# Mutating a nanobody against a PqqD family protein

The starting design is a 114-residue nanobody (VHH) modelled against a PqqD family protein from unclassified Theionarchaea; the target sequence may be one domain of that protein. All structures and binding effects here are computed, and none comes from experiment.

Target: MRLFVVKTGGRTLRVRKEDFGCAILDRDLYVEGNETVYKVLELFSQGKTLEEAIHILAERENASPEEVRKDVLSLIKMFNDFGWFCEFTETEGE

Starting nanobody: QVQLVESGGGLVQAEGSLRLSCLVSGDTFRIALLGWYRQAPGKQREFVARILQDVLRGYADSVRGRFTISKDNSKKTLYLQMGSLQPEDTAVYYCRLRYGGVYWGQGTQVTVSS

The predicted pose of the binder on its target:
């Protein structure tokens, strides 16, 4: 079972692959994420930049980088709502 | 304009199970950050579990492995399945929705007897 660490926004996330996606320990908060969450966190753990992760995922999924970017940015917003990442915010409110 | 109504609380013996429901009005249910909080007598309200779409589910360490948060978008209903209940789980449980603003339900009492 793969285990890795992601450091971001002053936090240390301990990530383990699971059948449903991943389990993530963030201090005393236990989080379950889906397969997409796992894939993105794995790439960040390998030191990939946002742009590198988008292109790698687009290649793996045989999808347009533009569509993958939208999905990844939406996921980053979800991480920020959990307090994990502070590097990205939506620039415009709805 | 968002209303949250909890139900399913009650008296249950230790090691028992209970499922809480929260019916949510309005059109942000699917994309909002939804959660359960609880407040025991003499204590501050504390986080229990939260769910963001079908992507992330988070739990306080004290309920990890015993409680499961889920939702049904078609019914606009948030659930908390509570198992292996202990007296320290006794509290008023509150449903919470966050999407720009924050909205709370009025709470449902859960009492776990030993």
């Amino acid at each position: 079972m793969r285990l890795f660490v992601v450091k971001t926004g002053g936090r240390t996330l301990r990530v383990r692959k699971e059948d449903f996606g991943c389990a993530i320990l963030d201090r005393d908060l236990y989080v379950e994420g889906n397969e997409t969450v796992y894939k993105v966190l794995e790439l960040f753990s390998q030191g990939k930049t946002l742009e590198e992760a988008i292109h790698i995922l687009a290649e793996r999924e045989n999808a347009s980088p533009e569509e993958v970017r939208k999905d990844v940015l939406s996921l980053i917003k979800m991480f920020n709502d959990f307090g994990w990442f502070c590097e990205f915010t939506e620039t415009e409110g709805e | 304009q968002v209303q949250l109504v909890e139900s399913g609380g009650g008296l249950v013996q230790a090691e028992g199970s209970l499922r809480l429901s929260c019916l949510v009005s309005g059109d942000t249910f699917r994309i909002a950050l939804l959660g359960w909080y609880r407040q025991a007598p003499g204590k501050q309200r504390e986080f229990v579990a939260r769910i963001l779409q079908d992507v992330l589910r988070g739990y306080a360490d004290s309920v990890r492995g015993r409680f499961t948060i889920s939702k049904d978008n078609s019914k606009k209903t948030l659930y908390l399945q509570m198992g292996s209940l202990q007296p320290e789980d006794t509290a008023v449980y509150y449903c919470r929705l966050r999407y720009g603003g924050v909205y709370w339900g009025q709470g449902t009492q859960v009492t776990v007897s030993s």

Numbering is sequential along each chain rather than by an antibody scheme. The nanobody lies along a target strand and its flanking loops. Binder Val55, Arg57 and Tyr59 in CDR2, with framework Asp61, form backbone hydrogen bonds to target Asn34, Glu32, Tyr30 and Asp28, respectively. Binder Arg50, Leu52 and Leu56 meet a neighbouring helical surface around target Met78 and Phe82, while framework Phe47 and Arg64 rest on target Leu29 and Tyr30.

Every mutation is in the nanobody. Each variant is made from, and compared with, the baseline, meaning the best design so far.

## 1. Leu56 to Thr

Leu56 packs against target Val37, Met78, Phe79, Phe82 and Trp84. Replacing it with Thr is predicted to impair binding severely, and no reliable pose emerges. The shorter, more polar side chain probably cannot fill this hydrophobic pocket.

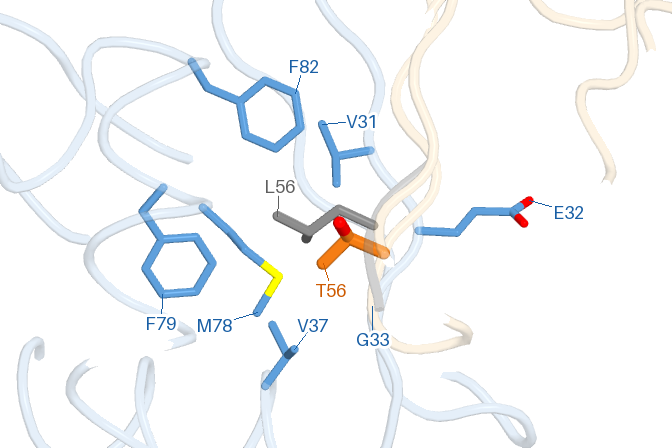
Leu56 to Thr near target Val37, Met78, Phe79 and Phe82, with the old side chain gray, the new one orange and target residues blue. The close-ups each come from a single predicted structure, whose polar contacts are dashed; the description keeps to bonds found in a majority of the models.

## 2. Tyr59 to Val

Tyr59 lies against target Tyr30 as well as pairing with its backbone. Val is predicted to impair binding sharply, leaving the docking uncertain. Val can form the same backbone bonds, so the likely loss is the broad aromatic surface.

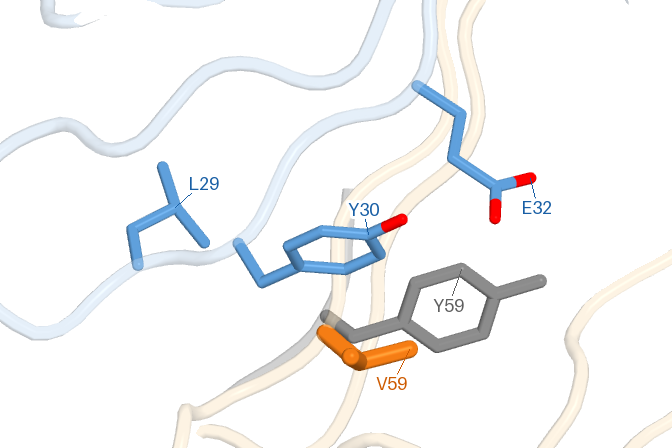
Tyr59 to Val beside target Leu29, Tyr30 and Glu32.

## 3. Val55 to His

Val55 bonds to the backbone of target Asn34 and contacts Met78. With His, predicted binding is essentially unchanged, so the baseline stays. His keeps both interactions and also packs against target Asn34, Val37 and Leu75. There seems to be room here, but little reward for filling it.

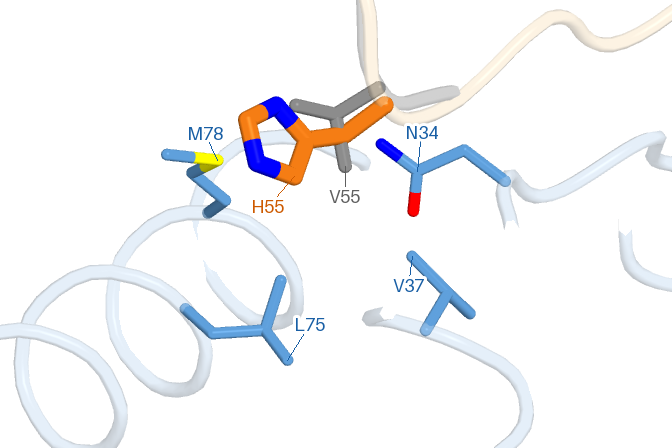
Val55 to His among target Asn34, Val37, Leu75 and Met78.

## 4. Asp54 to Ile

Asp54 only grazes target Asn34. The change to Ile is predicted to impair binding. Ile has no stable target contact, which hardly explains the loss; a branched hydrophobic residue may suit this part of CDR2 less well than a small polar one.

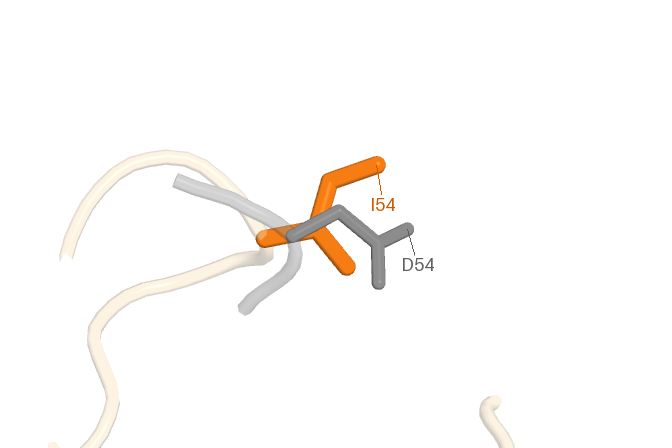
Asp54 to Ile, with no target residue close enough to draw.

## 5. Leu52 to Phe, Asp54 to Asn, Arg57 to Leu

Leu52 sits on target Met78 and Phe82, Asp54 brushes Asn34, and Arg57 pairs with the backbone of Glu32. Together, the mutations are predicted to impair binding.

Phe52 retains Met78 but trades Phe82 for Asp81. Asn54 and Leu57 keep their predecessors' contacts, and binder Leu56 gains target Val31. Poorer packing on Phe82 or the loss of a positive charge near Glu32 could be responsible.

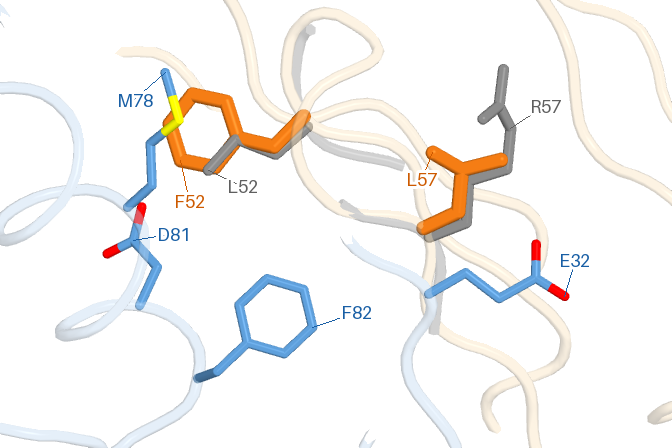
Arg57 to Leu and Leu52 to Phe, with target Glu32, Met78, Asp81 and Phe82.

## 6. Val55 to Ile, Leu56 to Asn, Arg98 to Lys

Val55 contacts target Asn34 and Met78, Leu56 occupies the pocket, and Arg98 in CDR3 just reaches Asp81. This combination is predicted to impair binding greatly and has no dependable pose. As with Thr56, a polar residue in the hydrophobic pocket is the main suspect.

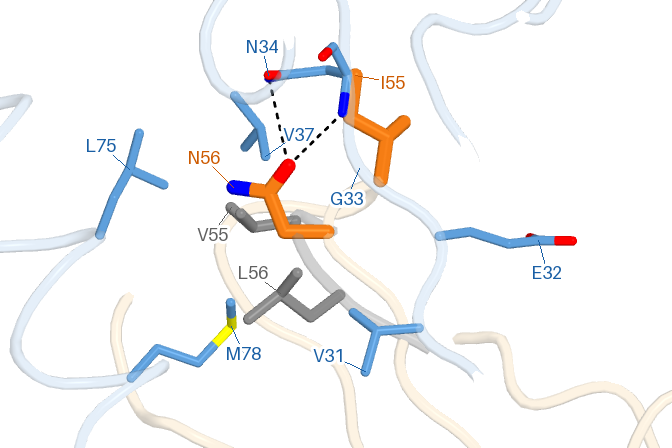
Leu56 to Asn and Val55 to Ile near target Val31, Asn34, Val37 and Met78.

## 7. Arg57 to Gly, Tyr59 to Ala

Arg57 and Tyr59 pair with target Glu32 and Tyr30 along the strand. Shrinking both is predicted to impair binding heavily, and the complex cannot be placed with confidence. Ala removes the ring, as Val did, and Gly may make the paired segment too flexible.

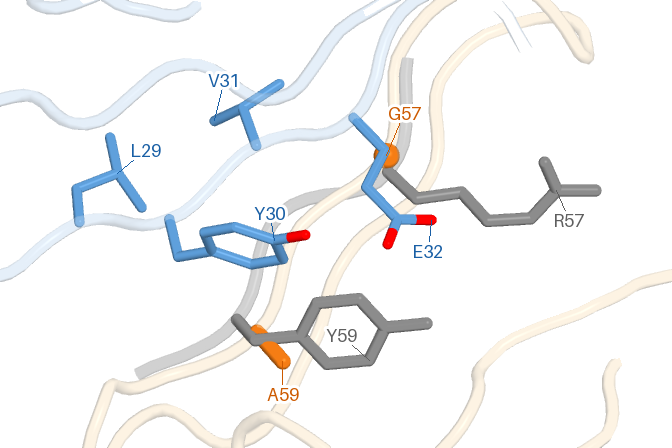
Arg57 to Gly and Tyr59 to Ala along target Leu29 to Glu32.

## 8. Leu33 to Ile, Leu56 to Trp, Gly58 to Gln

Leu33 in CDR1 skims target Phe82, and Leu56 sits in the pocket. Gly58 lightly touches target Leu29, Tyr30, Val31 and Phe82. The variant is predicted to impair binding severely, with no convincing pose. Trp may overfill the pocket, and Gln may crowd the space beside the strand.

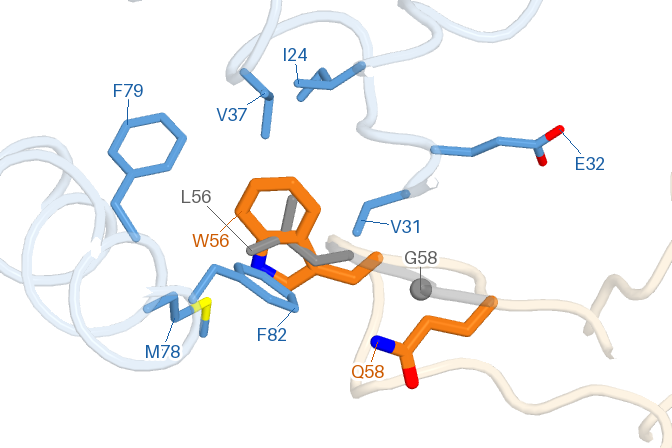
Leu56 to Trp and Gly58 to Gln near target Val31, Val37, Met78 and Phe82.

## 9. Leu56 to Pro, Gly58 to Leu

Leu56 fills the pocket, and Gly58 lies close to the target strand and Phe82. These mutations are predicted to impair binding drastically, and the pose is unresolved. Pro could distort the paired backbone while leaving the pocket underfilled, and Leu58 may lack room.

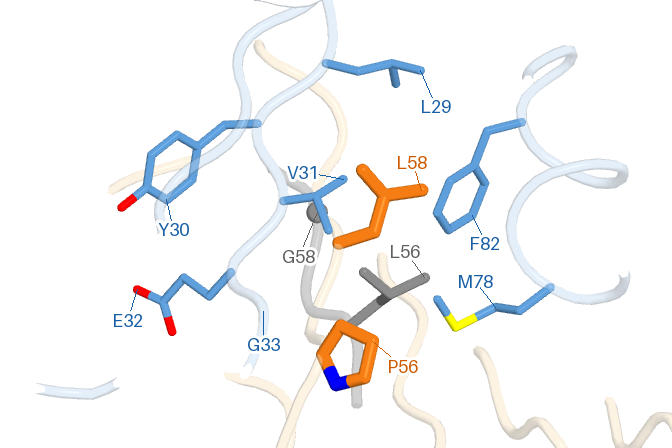
Leu56 to Pro and Gly58 to Leu, with target Leu29 to Gly33, Met78 and Phe82.

## 10. Val55 to Ile, Arg98 to Gln

Val55 contacts target Asn34 and Met78, while Arg98 is at the edge of Asp81. Predicted binding stays about level, and the baseline is kept.

Ile55 holds Met78 but loses the Asn34 backbone bond. Gln98 has no lasting contact, and binder Leu52 gains target Asp81. Ile55 appears tolerated, which strengthens the suspicion of Asn56 in variant 6.

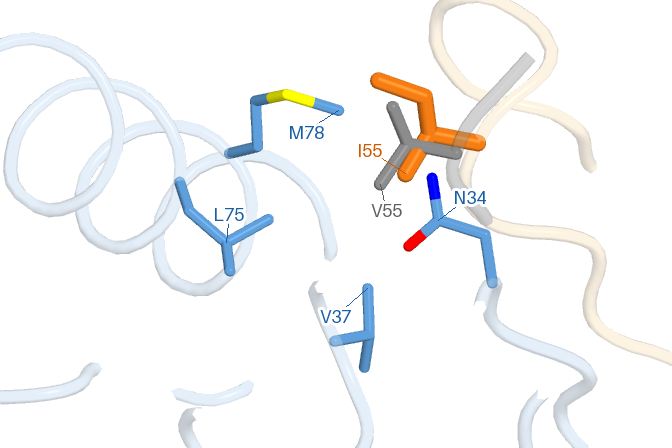
Val55 to Ile among target Asn34, Val37, Leu75 and Met78.

## 11. Leu52 to Ile, Gln53 to Arg, Arg98 to Glu

Leu52 rests on target Met78 and Phe82, Gln53 brushes Met78, and Arg98 grazes Asp81. The three mutations are predicted to impair binding.

Ile52 adds Asp81 to its contacts, Arg53 packs on Met78, and Glu98 makes no stable contact. Binder Leu33 gains target Asp81, and Leu56 gains Val31. The added packing does not explain the decline, though repulsion between Glu98 and target Asp81 might.

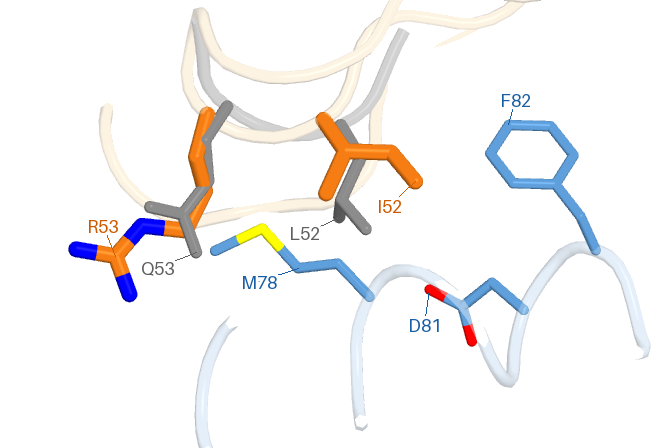
Leu52 to Ile and Gln53 to Arg beside target Met78, Asp81 and Phe82.

## 12. Leu52 to Ile, Asp54 to Asn

Leu52 contacts target Met78 and Phe82, and Asp54 lightly meets Asn34. This pair is predicted to improve binding and becomes the baseline.

Ile52 spans Met78, Asp81 and Phe82, while Asn54 remains peripheral. Ile may fit the helix better, although neither mutation is tested alone. Its presence here suggests that the loss in variant 11 comes from Arg53 or Glu98.

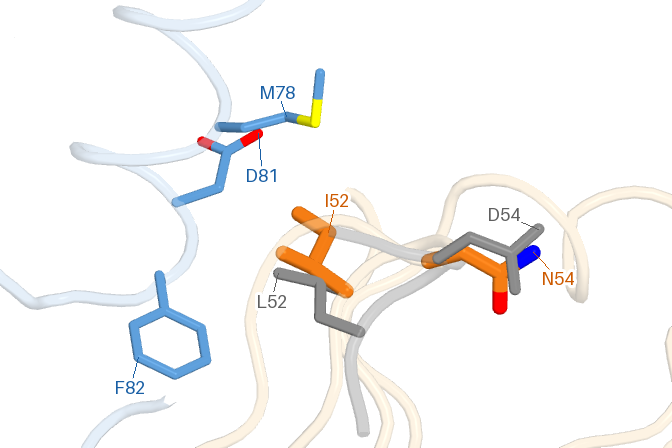
Leu52 to Ile and Asp54 to Asn, with target Met78, Asp81 and Phe82.

## 13. Arg50 to Lys

Arg50 packs on target Phe82 and hydrogen-bonds to its backbone. Lys is predicted to improve binding and is carried forward. It preserves both interactions and adds packing on target Leu29, perhaps because its slimmer tip fits better between strand and helix.

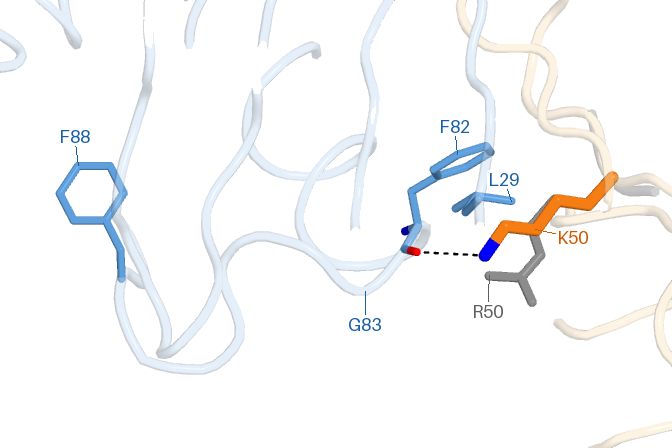
Arg50 to Lys near target Leu29, Phe82, Gly83 and Phe88.

## 14. Gln53 to Glu, Asn54 to Asp, Gly100 to Arg

In the current baseline, Gln53 packs on target Met78, while Asn54 and CDR3 Gly100 have no persistent target contact. The set is predicted to improve binding, so all three enter the baseline.

Glu53 stays on Met78, the restored Asp54 grazes Asn34, and Arg100 makes no stable contact. Binder Lys50 loses its hydrogen bond to target Phe82. These contacts do not account for the gain.

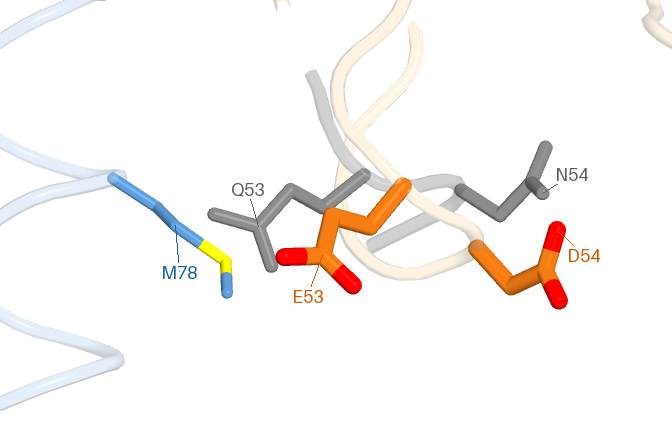
Gln53 to Glu and Asn54 to Asp, with target Met78.

## 15. Arg30 to Ser, Tyr59 to Trp

Binder Arg30 in CDR1 has no regular target contact, and Tyr59 pairs with and packs on target Tyr30. The two mutations are predicted to improve binding and are both adopted.

Ser30 likewise stays clear, while Trp59 keeps the Tyr30 interactions and extends onto Glu32. Binder Arg57 gains a salt bridge to target Glu32. Target Asp81 loses contact with binder Ile52 but gains packing from Leu33 and a hydrogen bond from Lys50 to its backbone. The larger ring plausibly helps, though Ser30 may contribute.

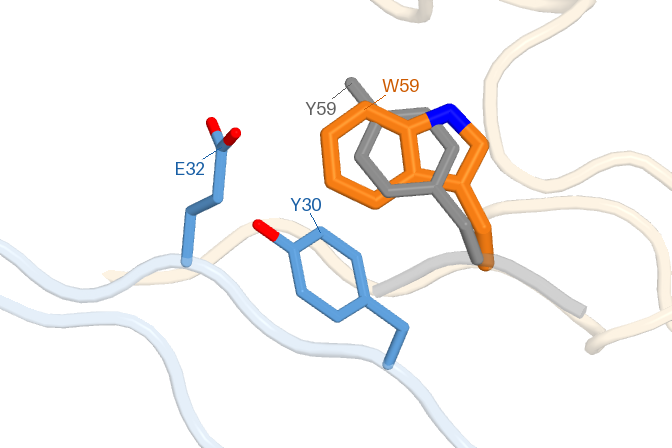
Tyr59 to Trp against target Tyr30 and Glu32.

## 16. Leu56 to Met, Trp59 to Lys

Leu56 now contacts target Val37, Met78, Phe79 and Phe82, and Trp59 covers Tyr30 and Glu32. Changing both is predicted to impair binding greatly.

Met56 keeps the pocket contacts and adds Val31 and Trp84, and binder Ile52 picks up target Phe82. Lys59 retains the Tyr30 interactions but loses Glu32. Removing the ring is a likely cause, consistent with Val59 and Ala59, but flexible Met may also fit less well than Leu.

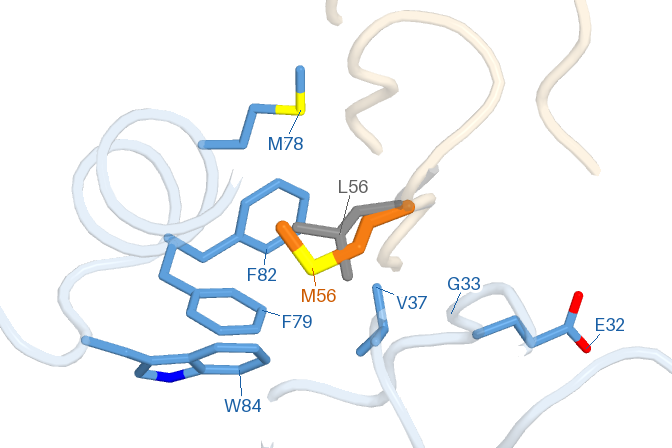
Leu56 to Met among target Val37, Met78, Phe79, Phe82 and Trp84.

## 17. Leu56 to Tyr, Gly58 to Arg

Leu56 occupies the pocket, and Gly58 skims target Leu29 to Val31 and Phe82. The pair is predicted to impair binding severely and yields no trustworthy pose. As in variant 8, added bulk at either position may hold the nanobody away from the strand.

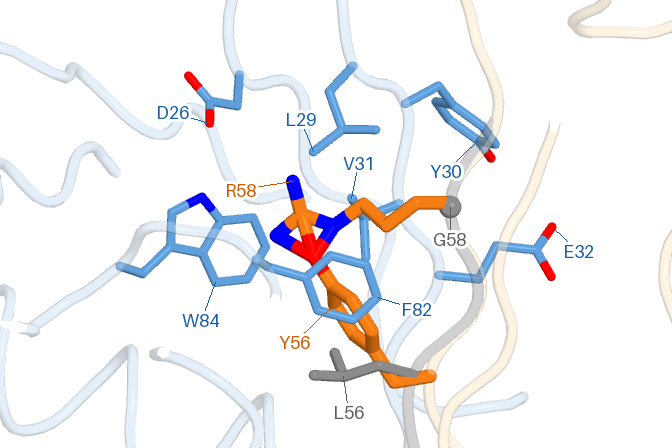
Leu56 to Tyr and Gly58 to Arg, overlaid on the baseline pose, near target Leu29 to Glu32, Phe82 and Trp84.

## The final design and what the target wants

Variant 15 is the best overall. It has a confidently modelled interface and is predicted to bind far better than the start. It carries Arg30 to Ser, Arg50 to Lys, Leu52 to Ile, Gln53 to Glu, Tyr59 to Trp and Gly100 to Arg.

Final nanobody: QVQLVESGGGLVQAEGSLRLSCLVSGDTFSIALLGWYRQAPGKQREFVAKIIEDVLRGWADSVRGRFTISKDNSKKTLYLQMGSLQPEDTAVYYCRLRYRGVYWGQGTQVTVSS

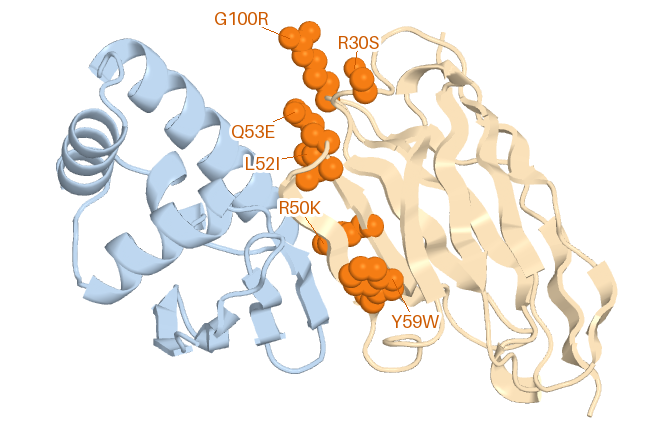
The final complex, with the target pale blue, the nanobody pale orange and side chains that differ from the start as orange spheres.

The predictions favor a binder that pairs its backbone with target Asp28 to Asn34 and places Leu56 in the pocket formed by target Val37, Met78, Phe79 and Phe82. Binder position 59 does best with a large aromatic ring over target Tyr30. Lys is preferred to Arg at binder position 50, beside target Phe82, and an aliphatic residue at 52 suits target Met78. In the final model, binder Arg57 and Arg98 form salt bridges with target Glu32 and Asp81, although Gln is tolerated at 98. Binder position 55 accepts Val, His or Ile.

The predictions argue against replacing binder Leu56, removing the ring at 59, or putting Ile in place of a small polar residue at 54. Enlarging Gly58 and placing an acid at 98 also look unfavorable, though both are tested only alongside other mutations.